Tuning a nanobody against a DUF7673 protein

The target is a DUF7673 domain-containing protein from Pseudomonadota, possibly one domain of a longer chain. Its sequence is: MATRAREREQRLQRLPEIRLEGEAALRRLLPIAQRDTGQSGVIARFLLNMYNGDRFPFDLTDLRRLDYDVFDDCMAVLKMDFQPEKEVHRYFQNGGAIWEQLAQDWNFKDFGNQGWR

The binding site combines the target's loop residues Asn52, Asp54, Arg55, Glu87, Asp110, Gly112 and Asn113 with its helical residues Tyr51, His89, Glu100, Gly115 and Trp116. All structures and changes in binding described here are computed, and none is measured.

The binder is a nanobody, numbered sequentially along its chain rather than by an antibody convention. It starts as: QVQLQESGGGLVQAGGSLRLSCAGSGRTFDVFQLAWFRQAPGKEREFVSSIYSTDGYTVYRDSVKGRFTIARDNAANAVYLQMNSLKPEDTAVYYCAARDSFTNKPYWGQGTQVTVSS

This is the structural model for those sequences.
Amino acid sequence: MATRAREREQRLQRLPEIRLEGEAALRRLLPIAQRDTGQSGVIARFLLNMYNGDRFPFDLTDLRRLDYDVFDDCMAVLKMDFQPEKEVHRYFQNGGAIWEQLAQDWNFKDFGNQGWR
Amino acid sequence: QVQLQESGGGLVQAGGSLRLSCAGSGRTFDVFQLAWFRQAPGKEREFVSSIYSTDGYTVYRDSVKGRFTIARDNAANAVYLQMNSLKPEDTAVYYCAARDSFTNKPYWGQGTQVTVSS
């Protein structure tokens, strides 16, 4: 039972490192998503899902297509977003516009408003 | 459980304006999308506008685009619909709606009447 209090304290102590690593991973992933490489589409879909999962669904099995370092970066972003300080796009100046441009460039189907039924 | 209460409806002449308000309440008010729908007598309920809590993305029905503005006040747990340049065809009961962050389940308010006379 004392273990839960100790675990909570340890997680709080690691939170700044998790956020630093997650932000760095975000900054590596976005430029790749903006290119037309074999992995770029998966990364773009992942980043758009983190931005708005209702509009942009993501198939988790698509993570299998990533190189190890790119996969690790996606995990670092997820670990950061588990206890978010802010939304992923807010780490960038004009991040909302950047993510909306990413959505337009990839022309993924936007599923917004289909959940009212 | 999420509870929604609309206000601000009424009678207005064509070309006029109204501001609808919707306040959310309940033990936990955690929704990811808020919306306005409307229903005229004898017609199906139709989508008017929505706003996401995460990215603030707004969607409008084509017939209201440029005339209606949806806005959210996170501190007040409220959503607003500013309706300008009102037309008789905007006459309807307006419903506030929300999608629960945990269940995706939609919740609906009781509705507020908007009547636009010529």
């Amino acid at each position: 039972m004392a273990t839960r209090a100790r675990e909570r304290e340890q997680r709080l102590q690691r939170l700044p490192e998790i956020r630093l690593e997650g932000e760095a991973a975000l900054r590596r992933l976005l430029p790749i998503a903006q290119r037309d490489t074999g992995q770029s589409g998966v990364i773009a879909r992942f980043l758009l899902n983190m931005y708005n999962g209702d509009r942009f669904p993501f198939d988790l099995t698509d993570l299998r297509r990533l190189d190890y370092d790119v996969f690790d970066d996606c995990m670092a972003v997820l670990k950061m977003d588990f206890q978010p300080e802010k939304e992923v796009h807010r780490y960038f100046q004009n991040g909302g516009a950047i993510w909306e441009q990413l959505a337009q460039d990839w022309n993924f189907k936007d599923f917004g408003n289909q959940g009212w039924r | 459980q999420v509870q929604l209460q609309e206000s601000g409806g009424g009678l207005v002449q064509a070309g006029g304006s109204l501001r609808l308000s919707c306040a959310g309440s309940g033990r936990t008010f955690d929704v990811f999308q808020l919306a306005w729908f409307r229903q005229a007598p004898g017609k199906e309920r139709e989508f008017v506008s929505s706003i996401y809590s995460t990215d603030g993305y707004t969607v409008y029905r084509d017939s209201v685009k440029g005339r209606f503005t949806i806005a959210r006040d996170n501190a007040a747990n409220a959503v607003y619909l500013q309706m300008n340049s009102l037309k008789p065809e905007d006459t309807a009961v307006y419903y506030c709606a929300a999608r629960d962050s945990f269940t995706n389940k939609p919740y609906w308010g009781q509705g507020t009447q908007v009547t636009v006379s010529s």

The nanobody's Gln33, Ala35, Phe37, Ala97, Arg99 and Pro106 surround the target's Trp116, while its Gln33, Phe47, Ser50, Tyr52 and Val59 meet the target's Asn113. Its CDR2 loop also lies along the target's Tyr51, Asn52, Asp54 and Arg55. Each step mutates the best design so far, called the template, and is compared with it.

The first step pairs S50Y with Y57M, both in CDR2, and greatly impairs predicted binding. In the template, Ser50 hydrogen-bonds to the target's Asn113, and Tyr57 rests against the target's Arg55 and Glu100. The variant cannot be placed reliably on the target. A tyrosine may be too large for the serine's place, but either mutation could be responsible. Neither is kept.

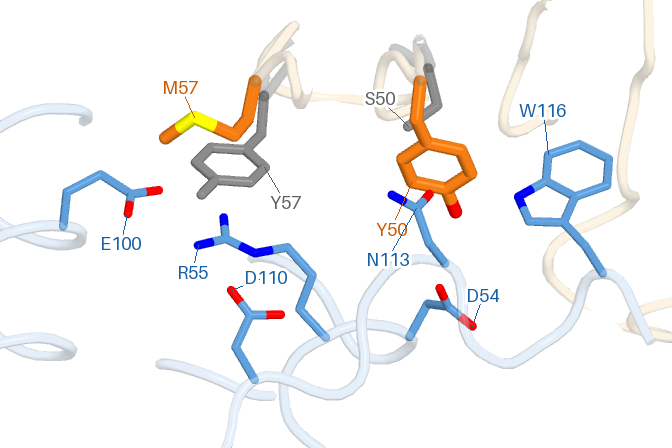
S50Y and Y57M laid onto the template's pose near the target's Arg55, Glu100 and Asn113, with old side chains gray, new ones orange and target residues blue. In every panel, a dashed line is a polar contact in that particular model; some don't hold up in repeat predictions, and the text doesn't count them.

The next variant, carrying T54N in CDR2 and F102Y in CDR3, probably binds about as strongly as the template. Thr54 only grazes the target, whereas its asparagine replacement hydrogen-bonds to the backbone of the target's Tyr51. The binder's Gln33 also gains a hydrogen bond to the target's Trp116, and position 102 makes no lasting contact either way. New hydrogen bonds may merely replace bonds to water. The template stands.

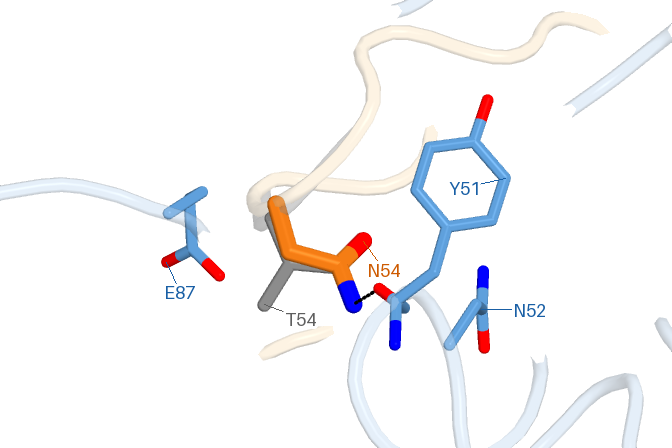
T54N beside the target's Tyr51, Asn52 and Glu87.

Here D55E, in CDR2, is examined. Predicted binding is sharply diminished, and no dependable pose emerges. The binder's Asp55 lies against the target's Tyr51 and Asn52, hydrogen-bonds to that asparagine and forms a salt bridge with the target's Arg55, although the like-charged Glu100 is close. Glutamate keeps the charge but reaches one carbon farther, presumably misplacing the carboxylate. Aspartate stays.

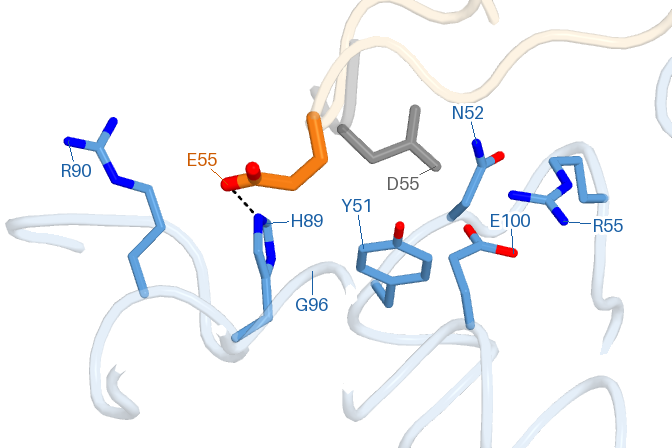
D55E among the target's Tyr51, Asn52, Arg55 and Glu100.

For Y57H, the direction of predicted binding is upward. Tyr57 touches the target's Arg55 and Glu100, while the smaller histidine touches only the arginine. Elsewhere, the binder's Gln33 gains a hydrogen bond to the target's Trp116, and its Thr54 settles against the target's Glu87. A compact ring may let the loop seat more comfortably. Y57H enters the template.

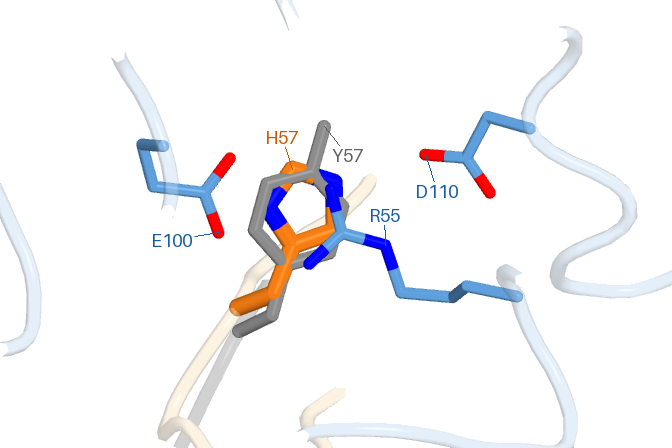
Y57H with the target's Arg55, Glu100 and Asp110.

Under Y52H, the computed affinity of the binder moves steeply downward. Tyr52, in CDR2, packs against the target's Asn52, Asp54 and Arg55, and hydrogen-bonds both to that aspartate and to the backbone of Asn113. It thus links separate stretches of the target. The histidine variant has no trustworthy pose, perhaps because the shorter side chain cannot span them. Tyrosine is retained.

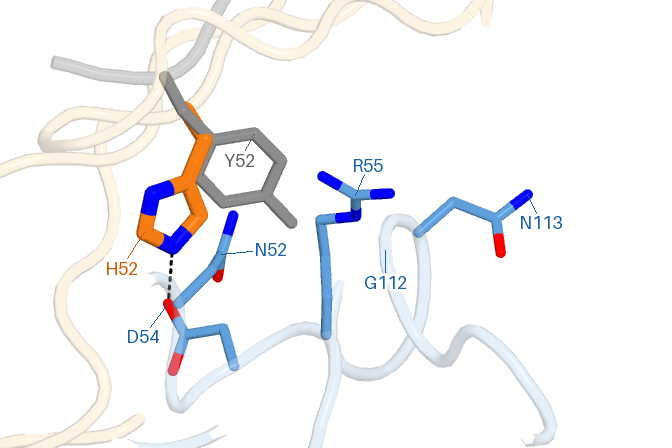
Y52H with the target's Asn52, Asp54, Arg55 and Asn113.

With A35D in CDR1 and R99L in CDR3, predicted affinity goes far down, and the complex becomes uncertain. Ala35 sits against the target's Trp116. Arg99 lies along the target's Gly115 and Trp116 and forms a salt bridge with its Asp54. The pair puts a charge beside a largely nonpolar ring and removes the salt bridge's positive partner. Either could be costly, and both are discarded.

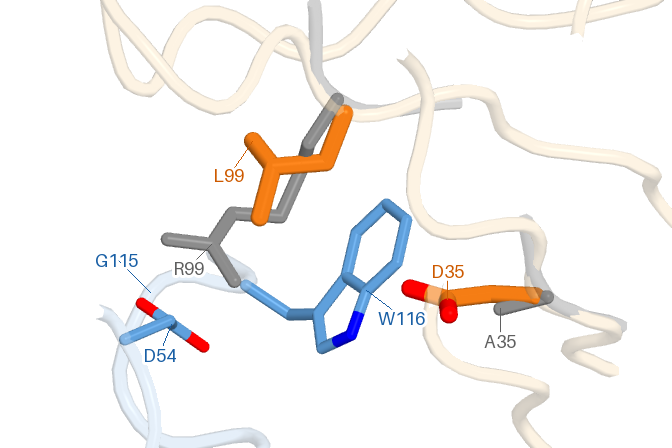
A35D and R99L laid onto the template's pose, with the target's Asp54, Gly115 and Trp116.

The CDR3 pair A97I and R99H severely impairs modelled binding, leaving no credible pose. Ala97 is another small residue touching the target's Trp116, and a branched isoleucine may crowd that ring. Histidine is shorter than Arg99 and mostly uncharged, so it is a poor candidate for the salt bridge to the target's Asp54. The effects cannot be separated, and the template is unchanged.

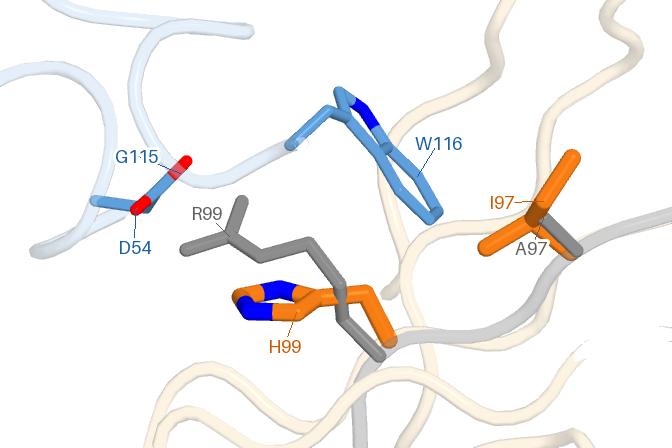
A97I and R99H laid onto the template's pose, with the target's Asp54, Gly115 and Trp116.

The H57D variant probably binds much less strongly. His57 rests on the target's Arg55, and an aspartate might seem a natural partner for it, yet no convincing complex is found. The target's Glu100 and the binder's own Asp55 are nearby, so another negative charge may be repelled. Aspartate also lacks the ring that tyrosine and histidine can lay against the arginine. His57 remains.

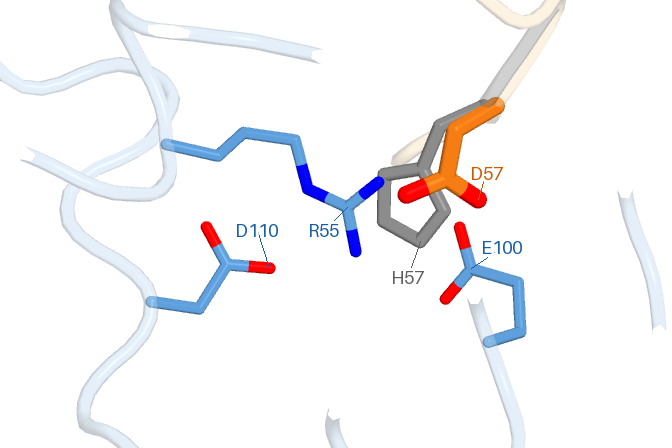
H57D laid onto the template's pose, with the target's Arg55, Glu100 and Asp110.

Next Y52F is examined. Computed binding is greatly diminished, and the binder's position is left in doubt. Phenylalanine differs from Tyr52 only in lacking the hydroxyl, so it could still pack but has no side-chain group for hydrogen bonding to the target's Asp54 or the backbone of Asn113. The ring alone appears insufficient, and the mutation is dropped.

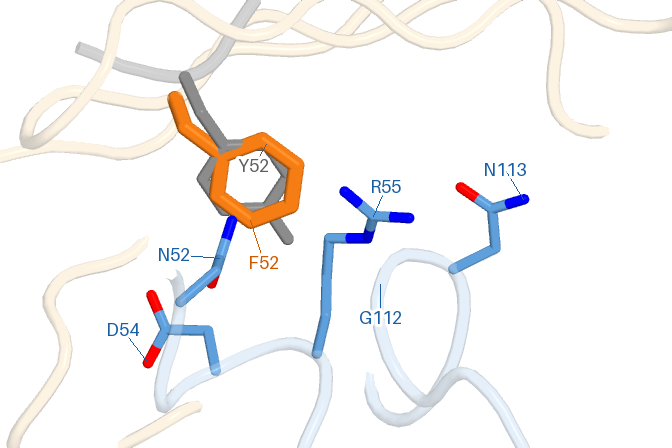
Y52F with the target's Asn52, Asp54, Arg55 and Asn113.

For Y52S, the predicted direction is steeply downward, again without a dependable pose. Serine offers a hydroxyl, but holds it close to the backbone and has no ring to lay against the target's Asn52, Asp54 and Arg55. Together with the phenylalanine result, this suggests that the hydroxyl must be delivered at tyrosine's full reach. Tyr52 stays.

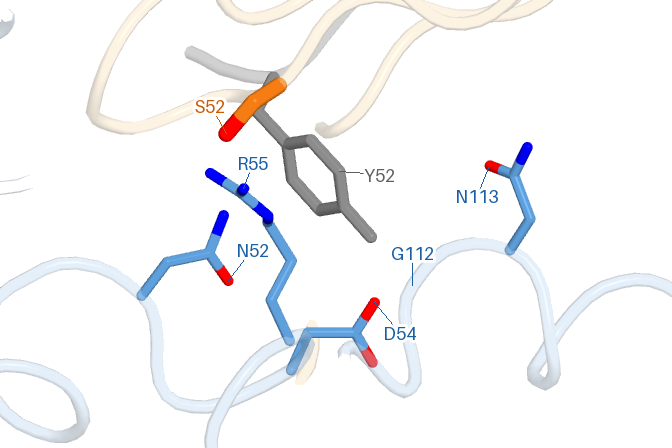
Y52S laid onto the template's pose, with the target's Asn52, Asp54, Arg55 and Asn113.

Under R99W, the expected affinity of the binder moves far downward, and no binding geometry is well supported. This step changes Arg99 on its own. Tryptophan has ample surface for packing against the target's Gly115 and Trp116, but is rigid and cannot form a salt bridge with the target's Asp54. A long, flexible, positive side chain seems to be needed, and arginine is kept.

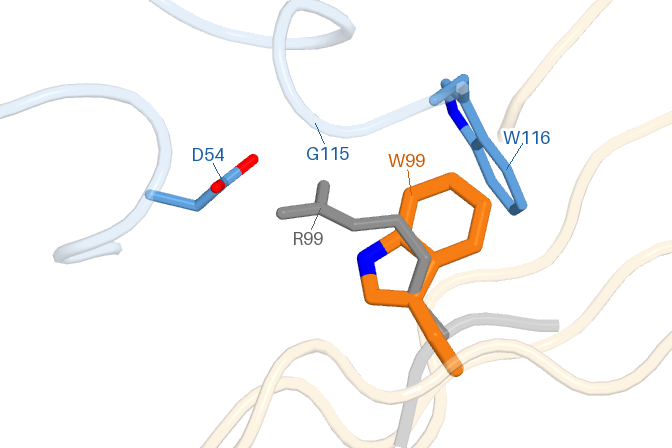
R99W laid onto the template's pose, with the target's Asp54, Gly115 and Trp116.

Under D55R, predicted affinity for the target drops sharply, and the pose is unresolved. Reversing the charge could relieve repulsion from the target's Glu100, but it also sets a positive group against the target's Arg55, the former salt-bridge partner. Like glutamate, arginine may be too long to preserve the hydrogen bond to the target's Asn52. The binder keeps Asp55.

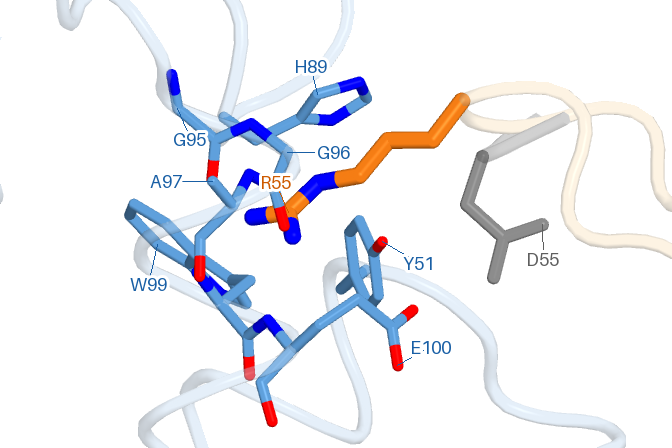
D55R laid onto the template's pose, with the target's Tyr51, His89 and Glu100.

Combining S50Y with the CDR3 mutation P106E badly impairs predicted binding and yields no reliable complex. Ser50 hydrogen-bonds to the target's Asn113, while Pro106 offers a nonpolar surface to the target's Trp116, a role glutamate suits poorly. Both variants containing S50Y fare badly, which casts suspicion on it, but neither tests it alone. The pair is set aside.

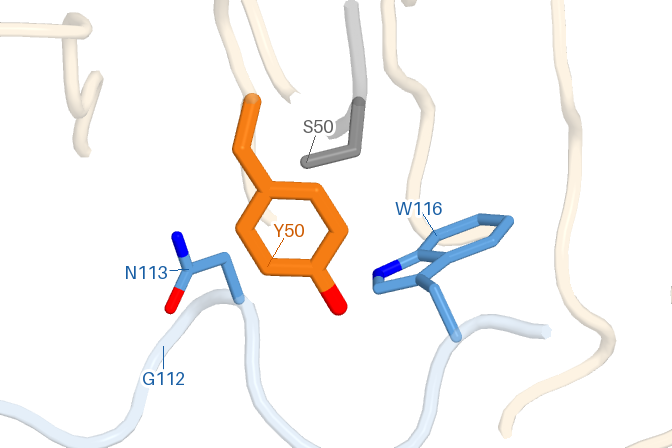
S50Y near the target's Gly112, Asn113 and Trp116.

The variant with D55I and A98Y probably binds far less strongly, and its placement is uncertain. Isoleucine can supply neither Asp55's hydrogen bond to the target's Asn52 nor its salt bridge to the target's Arg55. Ala98, in CDR3, only brushes the target's Trp116, and a tyrosine there might disturb the loop. The loss agrees with the other replacements of Asp55, though A98Y may contribute. Neither is adopted.

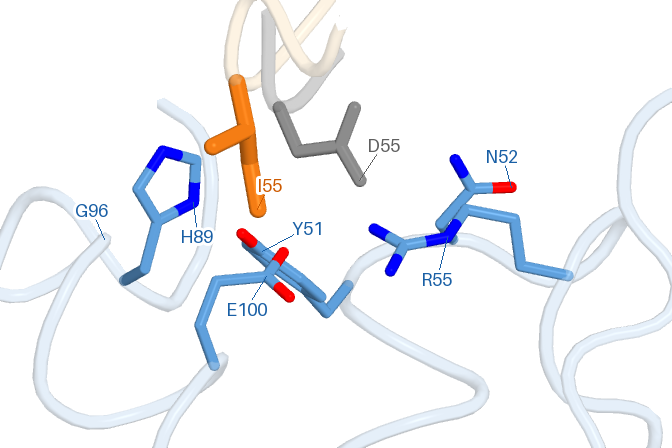
D55I laid onto the template's pose, with the target's Tyr51, Asn52, Arg55 and Glu100.

Here P106V is examined. Predicted binding is essentially unaffected. Valine packs against the target's Trp116 as proline does. Elsewhere, the binder's Tyr52 gains contact with the target's Gly112, while its Phe32 loses contact with the target's Asp54. A small nonpolar side chain appears sufficient at position 106, but with nothing gained overall, proline stays.

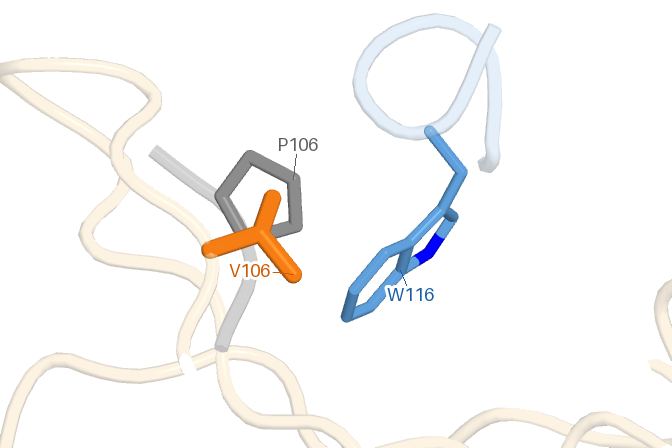
P106V beside the target's Trp116.

For A97K, computed binding heads steeply downward, and the variant finds no settled pose. Ala97 presents just a methyl group to the target's Trp116. Lysine can interact favorably with aromatic rings, but here its length and charge probably cannot be accommodated in the pocket around the tryptophan. Alanine is retained.

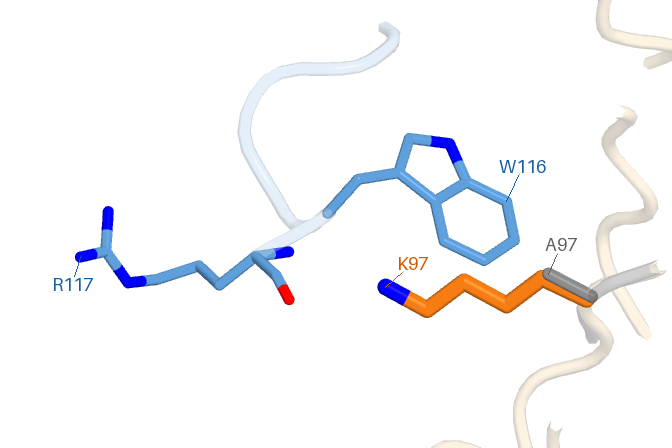
A97K laid onto the template's pose, with the target's Trp116 and Arg117.

Under Y52R and R99H together, the modelled affinity moves far downward, with no credible complex. Both Tyr52 and Arg99 engage the target's Asp54, the former through a hydrogen bond and the latter through a salt bridge. An arginine at position 52 could in principle pair with that aspartate, but it apparently does not make up for the original arrangement. Both mutations are rejected.

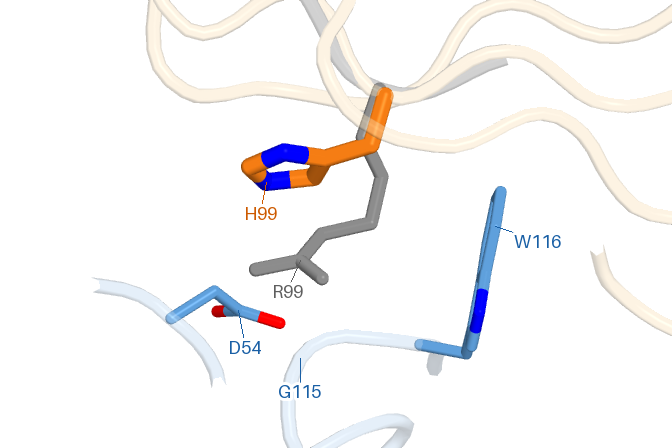
R99H laid onto the template's pose, with the target's Asp54, Gly115 and Trp116.

With T54M and K105R, predicted affinity for the target goes up. The template's Thr54 touches the target's Glu87, whereas methionine packs against the target's Asn52, perhaps because its flexible side chain fits that surface better. Position 105, in CDR3, has no persistent target contact as lysine or arginine. The contacts therefore point toward T54M, but an indirect effect of K105R cannot be excluded. Both join the template.

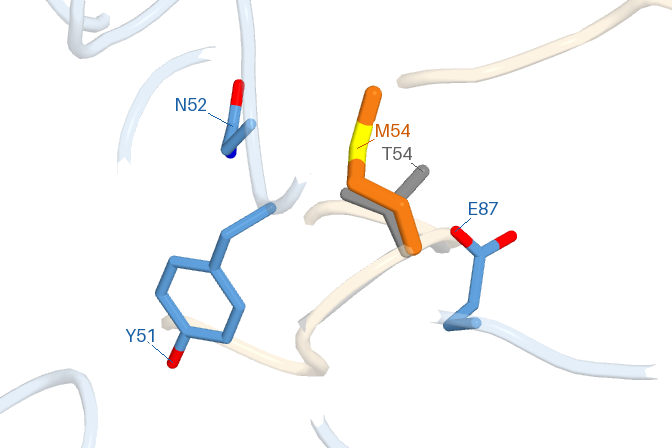
T54M with the target's Tyr51, Asn52 and Glu87.

The CDR2 mutation V59S improves predicted binding. Val59 merely packs against the target's Asn113, while serine forms a hydrogen bond to it, as the binder's Gln33 and Ser50 already do. A small hydroxyl-bearing side chain probably suits this polar partner better than a hydrocarbon does. V59S is carried into the template.

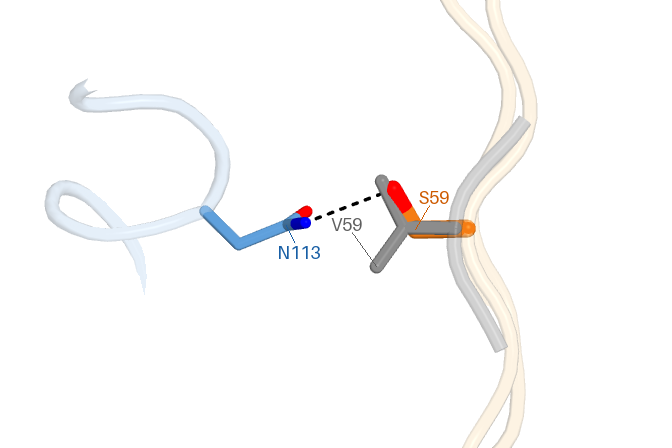
V59S beside the target's Asn113.

The best design overall carries T54M, Y57H, V59S and K105R. It is predicted to bind far better than the starting nanobody, and its interface is modelled with confidence. Its sequence is: QVQLQESGGGLVQAGGSLRLSCAGSGRTFDVFQLAWFRQAPGKEREFVSSIYSMDGHTSYRDSVKGRFTIARDNAANAVYLQMNSLKPEDTAVYYCAARDSFTNRPYWGQGTQVTVSS

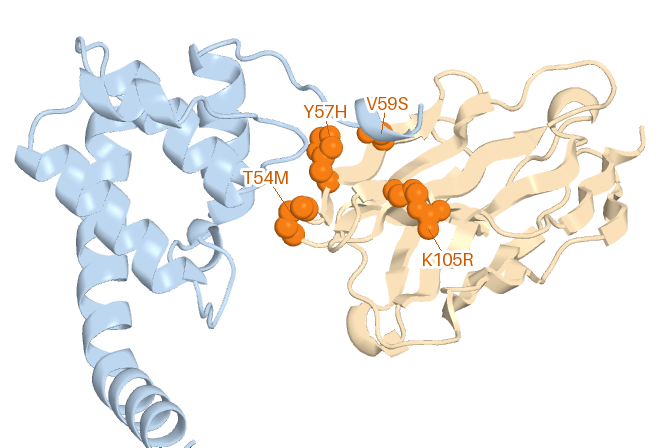
The whole final complex, with the target pale blue, the binder pale orange and the side chains that differ from the start as orange spheres.

The predictions favor a binder that meets the target's Asn52, Asp54 and Arg55 with precisely placed polar groups. Tyr52 supplies a ring and a far-reaching hydroxyl, Asp55 a short acid, and Arg99 a long positive side chain. Every variant altering one of these fares much worse, even with changes as mild as Y52F and D55E. Around the target's Asn113, the predictions favor small hydrogen-bonding residues, with serine at binder positions 50 and 59 alongside Gln33. Around the target's Trp116, they favor a nonpolar pocket with room for the ring, including alanine at binder positions 35 and 97 and proline or valine at 106.

The gains lie beside these anchors, in a compact histidine at binder position 57, the serine at 59 and, less certainly, a methionine at 54. The predictions argue against an acid at position 57 and a lysine at 97. On the weaker evidence of paired mutations, they also discourage bulk at position 50 and added charge or bulk elsewhere in the pocket that receives the target's Trp116.